The starting design is a 78-residue minibinder modeled against an AA1-like domain-containing protein from Cutaneotrichosporon.

Target: MLAKTFLALFAAAAAIAAPAEHEERDLENRDLEGRALCPGTLIDGPRTILNGAGTLRVYYTTASGGTNCAYVTNDTGAKANMKLTLWDTSDPKYRSSIDEGSFFSYAGPVKLSTMANRCMQVRVTINGQSWQSMKAWHCGSGQVAGAGGGGNPPPPPRLGAPNNAW

Starting design: MDNRYEMAYQKVTAKFKNSDGEIVEKPGLYVQVYDYEKGEYVDEDILEDDDDIDLDIDDDELFDKVMEKVKKDYLKNQ

Here is the predicted structure of the unmutated complex.
């Protein structure tokens, strides 16, 4: 009887952890768009930003004193350097939630609780392109926006290669 | 900038005219500002990589510096 068989069992557990993580990361966008990455109601988006490099979605739920949640999909077709920052701009200290990395599928979700009747702000950077929302954004108690509904139209900054002829 | 304006930028390679009149290609920053009151883009410019704008710094630091420059320049010209 091999007592070392039990030692191999703990080694097998280590092997289990390593391979599956890459596949789960690559599949998350497809699965999680069928399941909300963010709890609550979509209040902004899908909003195309950065000349089609990303799509931002913002959610709100009443849980935990009001929770704002956002994520941005990587629409570049390749792994991208991404940073998504969510601020509470009603907080004098500008508390934040940040996700930064090199991602195939998306950045986020980023969340802040205790957001009822507070304003948020978002910045997204994808591969050296950056966009930031207005400073006092979605300040509403009960703000609810469908895709393309409610309030001002999304202001997609139209970044594209300028015609820089001489 | 407050609730009236949004900004975006993109790092680009752009053509600039140097002091000798020659056209050179170098790193630049294409900047767009949207004005919610006017419902239109009100400032689109290509900023040159120089002492005031250093494209090699951290992206958040770069964003903040460009925002301050745009705020100063835009408000001055209103």
């Amino acid at each position: 009887m091999l007592a070392k068989t039990f030692l191999a069992l703990f080694a097998a557990a280590a092997a289990i952890a390593a391979p599956a993580e890459h596949e789960e990361r690559d599949l998350e966008n497809r699965d999680l768009e069928g399941r909300a990455l963010c709890p609550g109601t979509l209040i902004d988006g899908p909003r195309t930003i950065l000349n089609g490099a990303g799509t931002l979605r913002v959610y709100y739920t009443t849980a935990s004193g009001g929770t704002n949640c956002a994520y941005v999909t990587n629409d570049t077709g390749a792994k991208a350097n991404m940073k998504l920052t969510l601020w509470d701009t009603s907080d004098p200290k500008y508390r934040s939630s940040i996700d930064e990395g090199s991602f195939f599928s998306y950045a986020g979700p980023v969340k802040l609780s205790t957001m009822a009747n507070r304003c948020m702000q978002v910045r997204v950077t994808i591969n050296g392109q950056s966009w930031q929302s207005m400073k006092a954004w979605h300040c509403g108690s009960g703000q609810v926006a469908g895709a393309g509904g409610g309030g001002n139209p999304p202001p997609p900054p139209r970044l594209g290669a300028p015609n820089n002829a001489w | 900038m407050d609730n009236r304006y949004e900004m975006a930028y993109q790092k680009v390679t752009a053509k600039f005219k140097n002091s000798d009149g020659e056209i050179v290609e170098k790193p630049g920053l294409y900047v767009q500002v949207y004005d919610y009151e006017k419902g239109e883009y009100v400032d689109e410019d290509i900023l040159e990589d120089d002492d005031d704008i250093d494209l090699d710094i951290d992206d958040d630091e770069l964003f903040d510096k460009v925002m301050e420059k745009v705020k100063k320049d835009y408000l001055k010209n209103q």

The binder's first strand pairs with a target strand, M7 and Y9 making backbone hydrogen bonds to target Q132 and S130. Binder Y30, Y34 and Y41 lie against the target's proline-rich tail, while on the binder's helix D60 and D64 form salt bridges with target R123, and F63 rests against that arginine. All structures and effects described here are model-based predictions, untested by experiment. Each design is made from, and compared with, the best so far, called the template, and all mutations are in the binder.

Modeling suggests that with Y9D+Y30Q+Y41M the binder loses much of its affinity. In the template, Y9 lies against target S130, Y30 against target L159 and P162, and Y41 against target P157 and R158. Without these three rings the binder cannot be placed reliably, and this design does not separate their contributions.

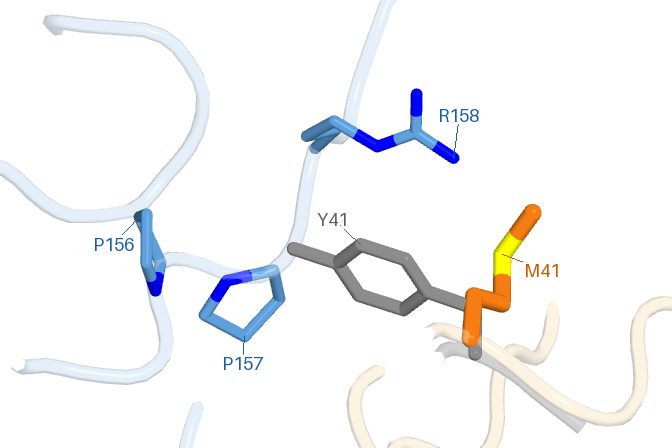
Y41M overlaid on the template's pose near target P156, P157 and R158, with the old side chain gray, the new one orange and target residues blue. Throughout, dashed lines are the polar contacts of just the one model drawn; the text goes by what most predictions agree on, which may be fewer bonds.

For D59Q, the predicted change in binding is a decrease. The helix aspartate sits against target T125, whereas the longer, neutral glutamine only grazes target T125 and G128. Binder Q32 also loses its hydrogen bond to the backbone of target R158, suggesting that the disturbance spreads.

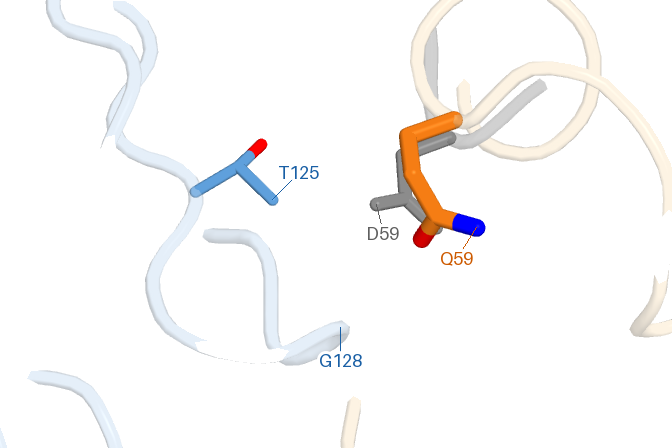
D59Q beside target T125 and G128.

I23L, in the binder's second strand, is predicted to disfavor binding. Both isomers contact target W166, but a hydrogen bond from binder K15 to target N164 and a salt bridge from binder E44 to target R158 disappear. Moving the side-chain branch may alter how the tail settles.

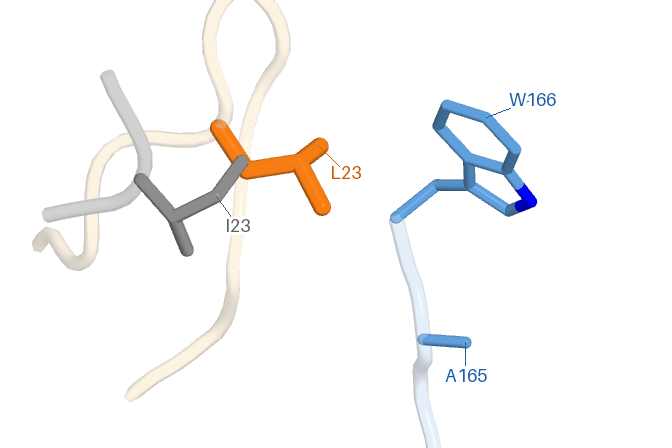
I23L beside target A165 and W166.

The E6K mutation seems to hurt badly in the model. E6, in the first strand, lies against target W131 and hydrogen-bonds to it, and with lysine no dependable binding arrangement emerges. A carboxylate can accept a hydrogen bond from the tryptophan's ring NH, which a charged lysine cannot.

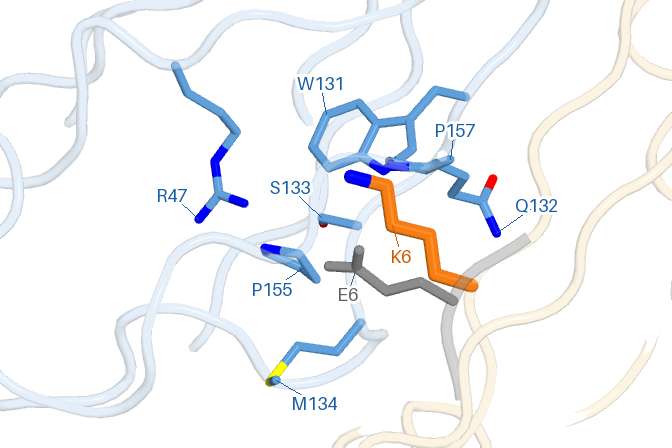
E6K overlaid on the template's pose near target R47, W131 and M134.

As a variant of the template, I46T is a stronger predicted binder. This fourth-strand position moves its contact from target P162 to A165. Binder K15 gains backbone pairing with target N163 and A165, and binder D2 replaces N3 as the partner of target A136. The smaller, polar threonine may let the end of the tail draw closer. This design becomes the template.

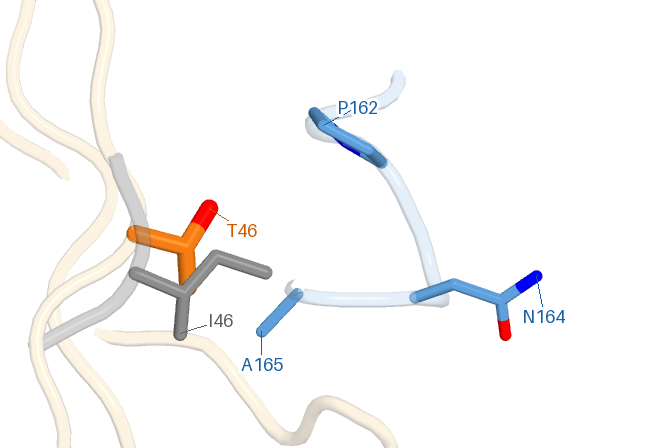
I46T beside target P162, N164 and A165.

D59A weakens predicted binding. Alanine hardly reaches target T125, and binder D2 loses its pairing with target A136. Since both a longer and a shorter neutral residue fare worse, aspartate's particular size or charge probably matters.

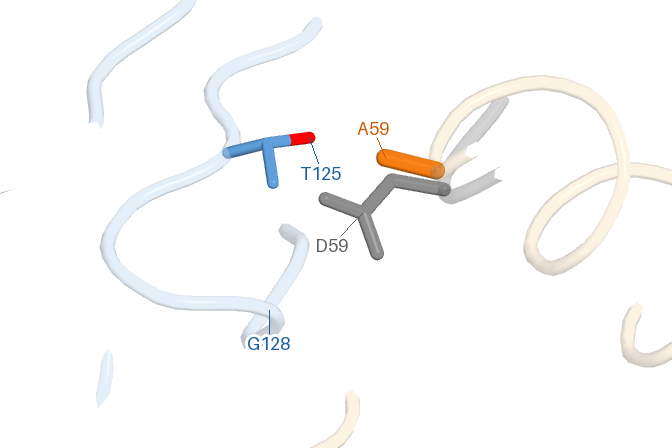
D59A beside target T125 and G128.

Modeling suggests a large loss of affinity upon F16Y+Y30F+D64R. In the template, F16 contacts target A165, Y30 contacts target A161 and P162, and D64 pairs with target R123. The variant has no reliable placement. Repulsion between the two arginines is plausible, but D64R is not tested alone.

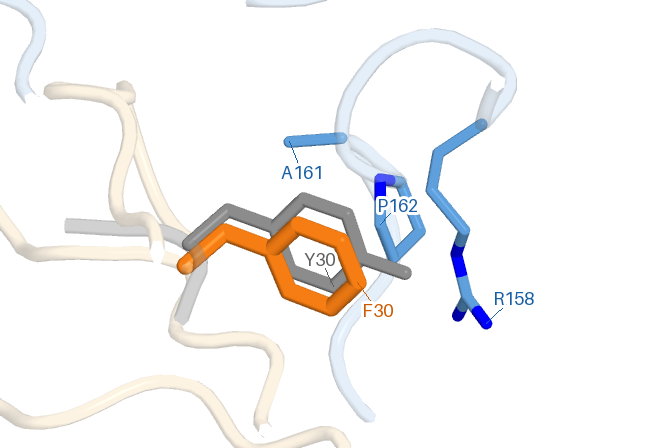
Y30F beside target R158, A161 and P162.

The computed effect of A14R+Y36M+Y41L is a decrease in binding. A14 only brushes target N163, and arginine finds no lasting partner. M36 keeps the tyrosine's contact with target M134 and adds target P154. L41 gives up the tyrosine's packing against target P155 and R158 and its hydrogen bond to the backbone of target P156, one possible cause among several.

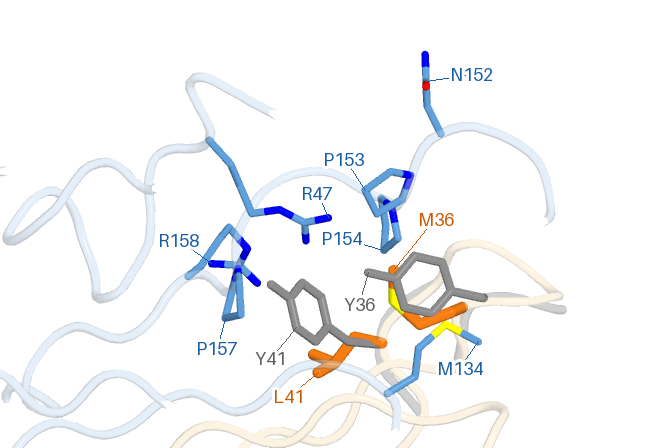
Y36M and Y41L near target R47, M134, P154 and R158.

Y30W, in the second strand, is predicted to favor binding. Tyrosine contacts target A161 and P162, whereas tryptophan spans target R158, L159 and A161, and binder E6 gains a salt bridge to target R47. The larger ring probably gives the tail a broader surface to rest on. The template now carries I46T+Y30W.

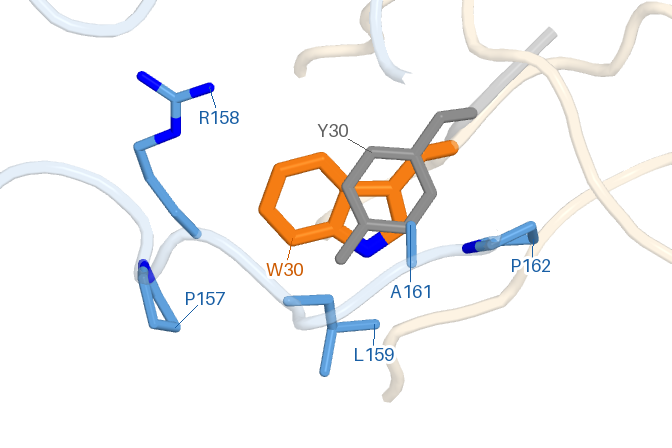
Y30W beside target R158, L159, A161 and P162.

Q10S seems to hurt predicted binding considerably. Serine keeps the glutamine's contact with target Q129 and even adds a hydrogen bond to it, so local contacts do not explain the result. Elsewhere, binder E6 and Y36 both lose their polar links to target R47, which may contribute.

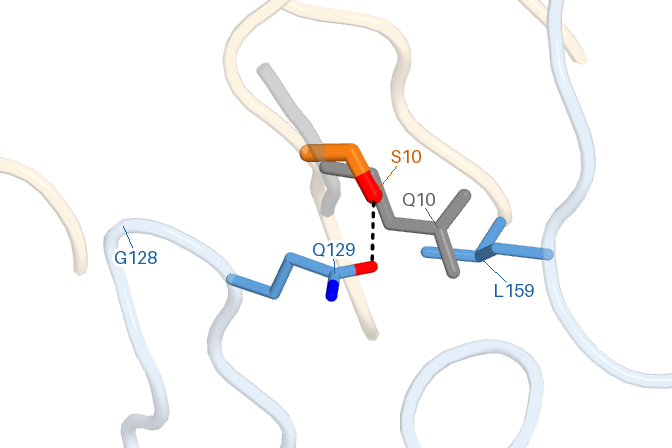
Q10S near target G128, Q129 and L159, with the template overlaid on the new pose.

Relative to the template, Y9I+Q10K+V12T is a much weaker predicted binder. I9 retains the pairing with target S130, and K10 still contacts target Q129. Position 12 trades packing against target A161 for a hydrogen bond to target N163, and binder K11 leaves target G128. These modest first-strand differences do not readily account for so large a loss.

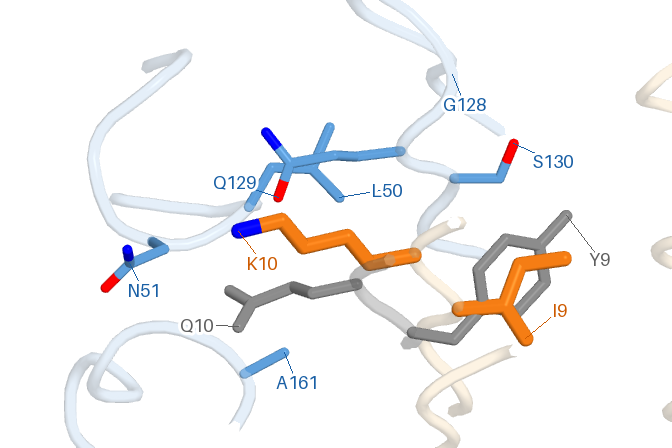
Y9I and Q10K near target N51, G128, Q129 and S130.

Y41M alone weakens modeled binding. The third-strand tyrosine rests against target P156 in the template, whereas methionine makes no persistent contact and the binder shifts. Aromatic rings stack well on proline, which may be why neither methionine nor leucine holds the tail here.

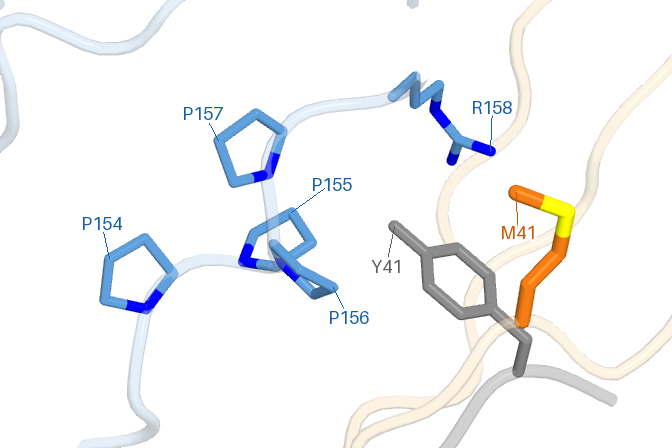
Y41M beside target P154 through R158.

Modeling suggests that affinity falls sharply upon D2N+E6D+P27L. In the template, D2 pairs with the backbone of target K135 and A136, E6 engages target R47 and W131, and P27 has no regular target partner. The variant's placement is too uncertain to show which interaction fails.

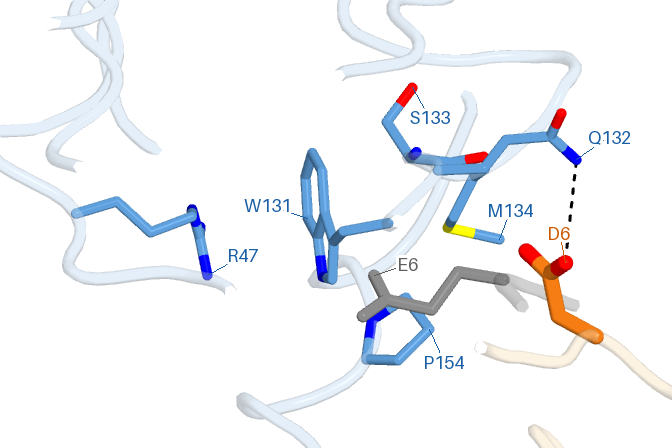
E6D, within the triple mutant, near target R47, W131 and M134.

For E6D alone, the predicted change is a large decrease in binding. Aspartate keeps the charge but loses target R47 and W131, only skimming target Q132, S133 and M134. Neighboring binder M7 also loses its pairing with target Q132. Taken with E6K, this implies that the site needs both a negative charge and glutamate's reach.

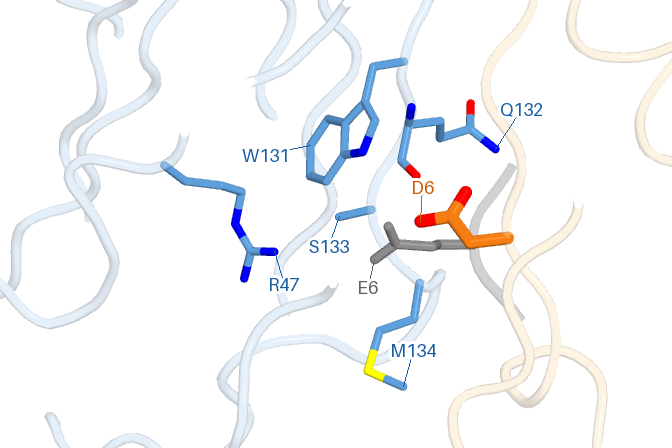
E6D alone near target R47 and W131 through M134.

Y9D, within the paired strand, is predicted to disfavor binding strongly. Tyrosine both pairs with and lies against target S130, and with aspartate no convincing complex forms. Aspartate is a poor strand former and is costly to bury, which may explain why the pairing survives in the earlier isoleucine variant but cannot be established here.

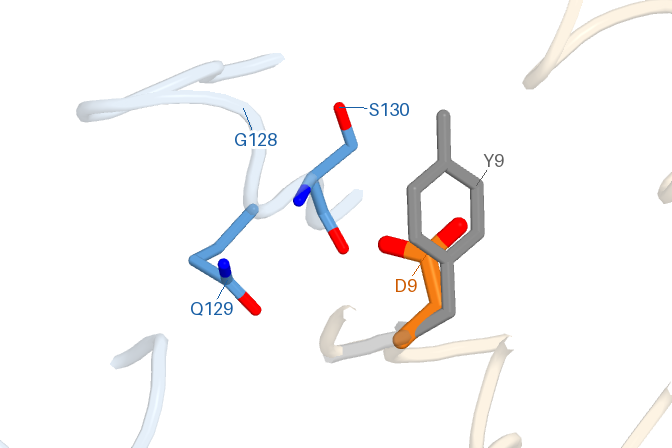
Y9D overlaid on the template's pose near target G128, Q129 and S130.

The F63L mutation seems to do severe harm to modeled binding. Phenylalanine extends from the helix over target R123, S130 and Q132, and the leucine variant cannot be positioned with confidence. Hydrophobicity alone appears insufficient, and the broad, flat ring probably matters.

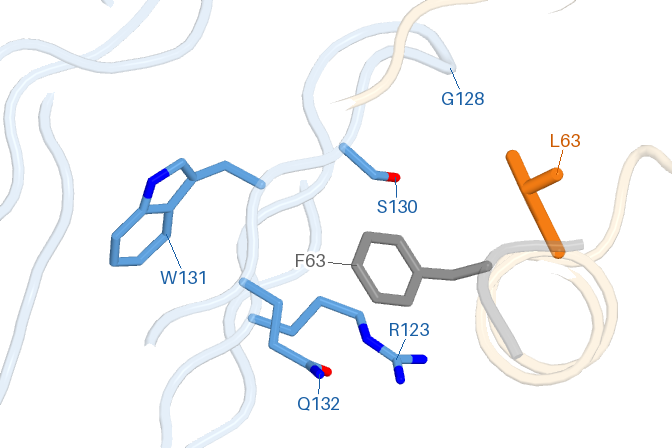
F63L overlaid on the template's pose near target R123, S130 and Q132.

As a variant of the template, A8Q+E44D+D45N is expected to bind more strongly. Q8 keeps alanine's contact with target W131 and also reaches target L50, hydrogen-bonding to its backbone. In a binder loop, D44 forms a salt bridge with target R158 that E44 lacks in the template. Position 45 has no lasting target contact before or after. Either new interaction could underlie the gain, and all three mutations are carried forward.

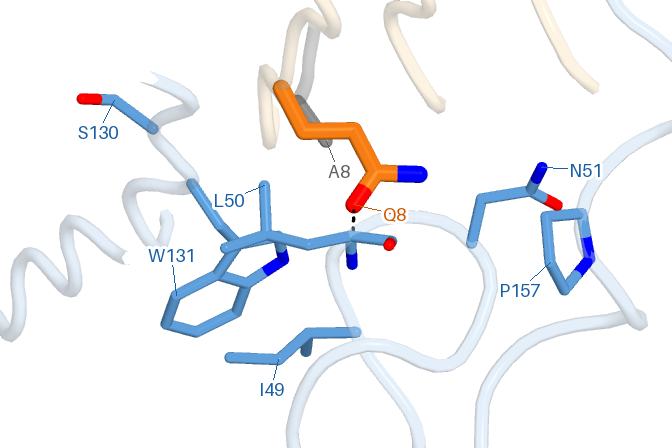
A8Q beside target I49, L50, N51 and W131.

Q8Y greatly weakens predicted binding. Tyrosine still touches target L50 and bonds to target Q129, but it loses both the backbone hydrogen bond to target L50 and the contact with target W131. Binder D2 also separates from target K135 and A136. The ring may be too bulky for a site that accepts alanine or flexible glutamine.

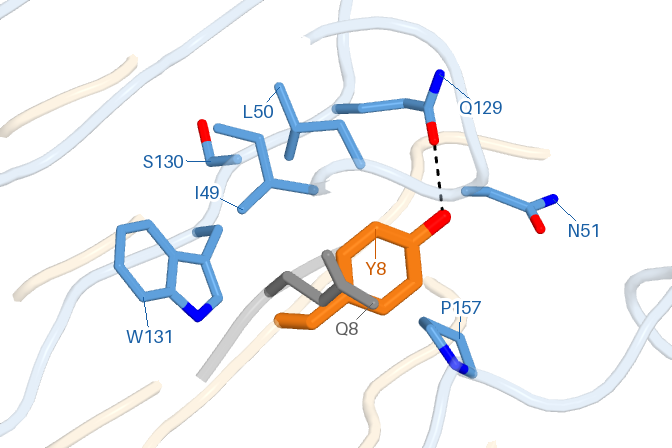
Q8Y beside target L50, Q129 and W131.

The best design overall is A8Q+Y30W+E44D+D45N+I46T. It is predicted to bind far better than the starting design, and its interface is modeled with confidence.

Final design: MDNRYEMQYQKVTAKFKNSDGEIVEKPGLWVQVYDYEKGEYVDDNTLEDDDDIDLDIDDDELFDKVMEKVKKDYLKNQ

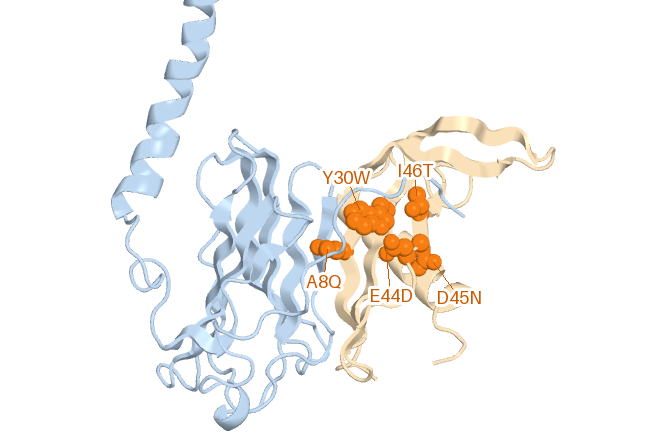
The final complex, with the target pale blue, the binder pale orange and side chains that differ from the start as orange spheres.

The predictions favor a binder that pairs a strand with target S130 through A136 and supports the proline-rich tail alongside it. On that binder strand, they favor glutamate at position 6 to reach target R47 and W131, tyrosine at 9 and glutamine at 10. Glutamine at 8 reaches target L50, although its benefit is seen only together with D44 and N45. Against the tail, they favor tryptophan at 30, tyrosine at 41, isoleucine at 23 and threonine at 46, with binder K15 pairing through its backbone and binder D44 meeting target R158. On the helix, they favor phenylalanine at 63 and aspartate at 59, with acidic residues retained at 60 and 64 opposite the target's K83 and R123 patch. The changes to avoid are shortening or reversing the charge of position 6, placing a bulky ring at 8, aspartate at 9 or serine at 10, and exchanging the aromatic rings at 41 and 63 for aliphatic side chains.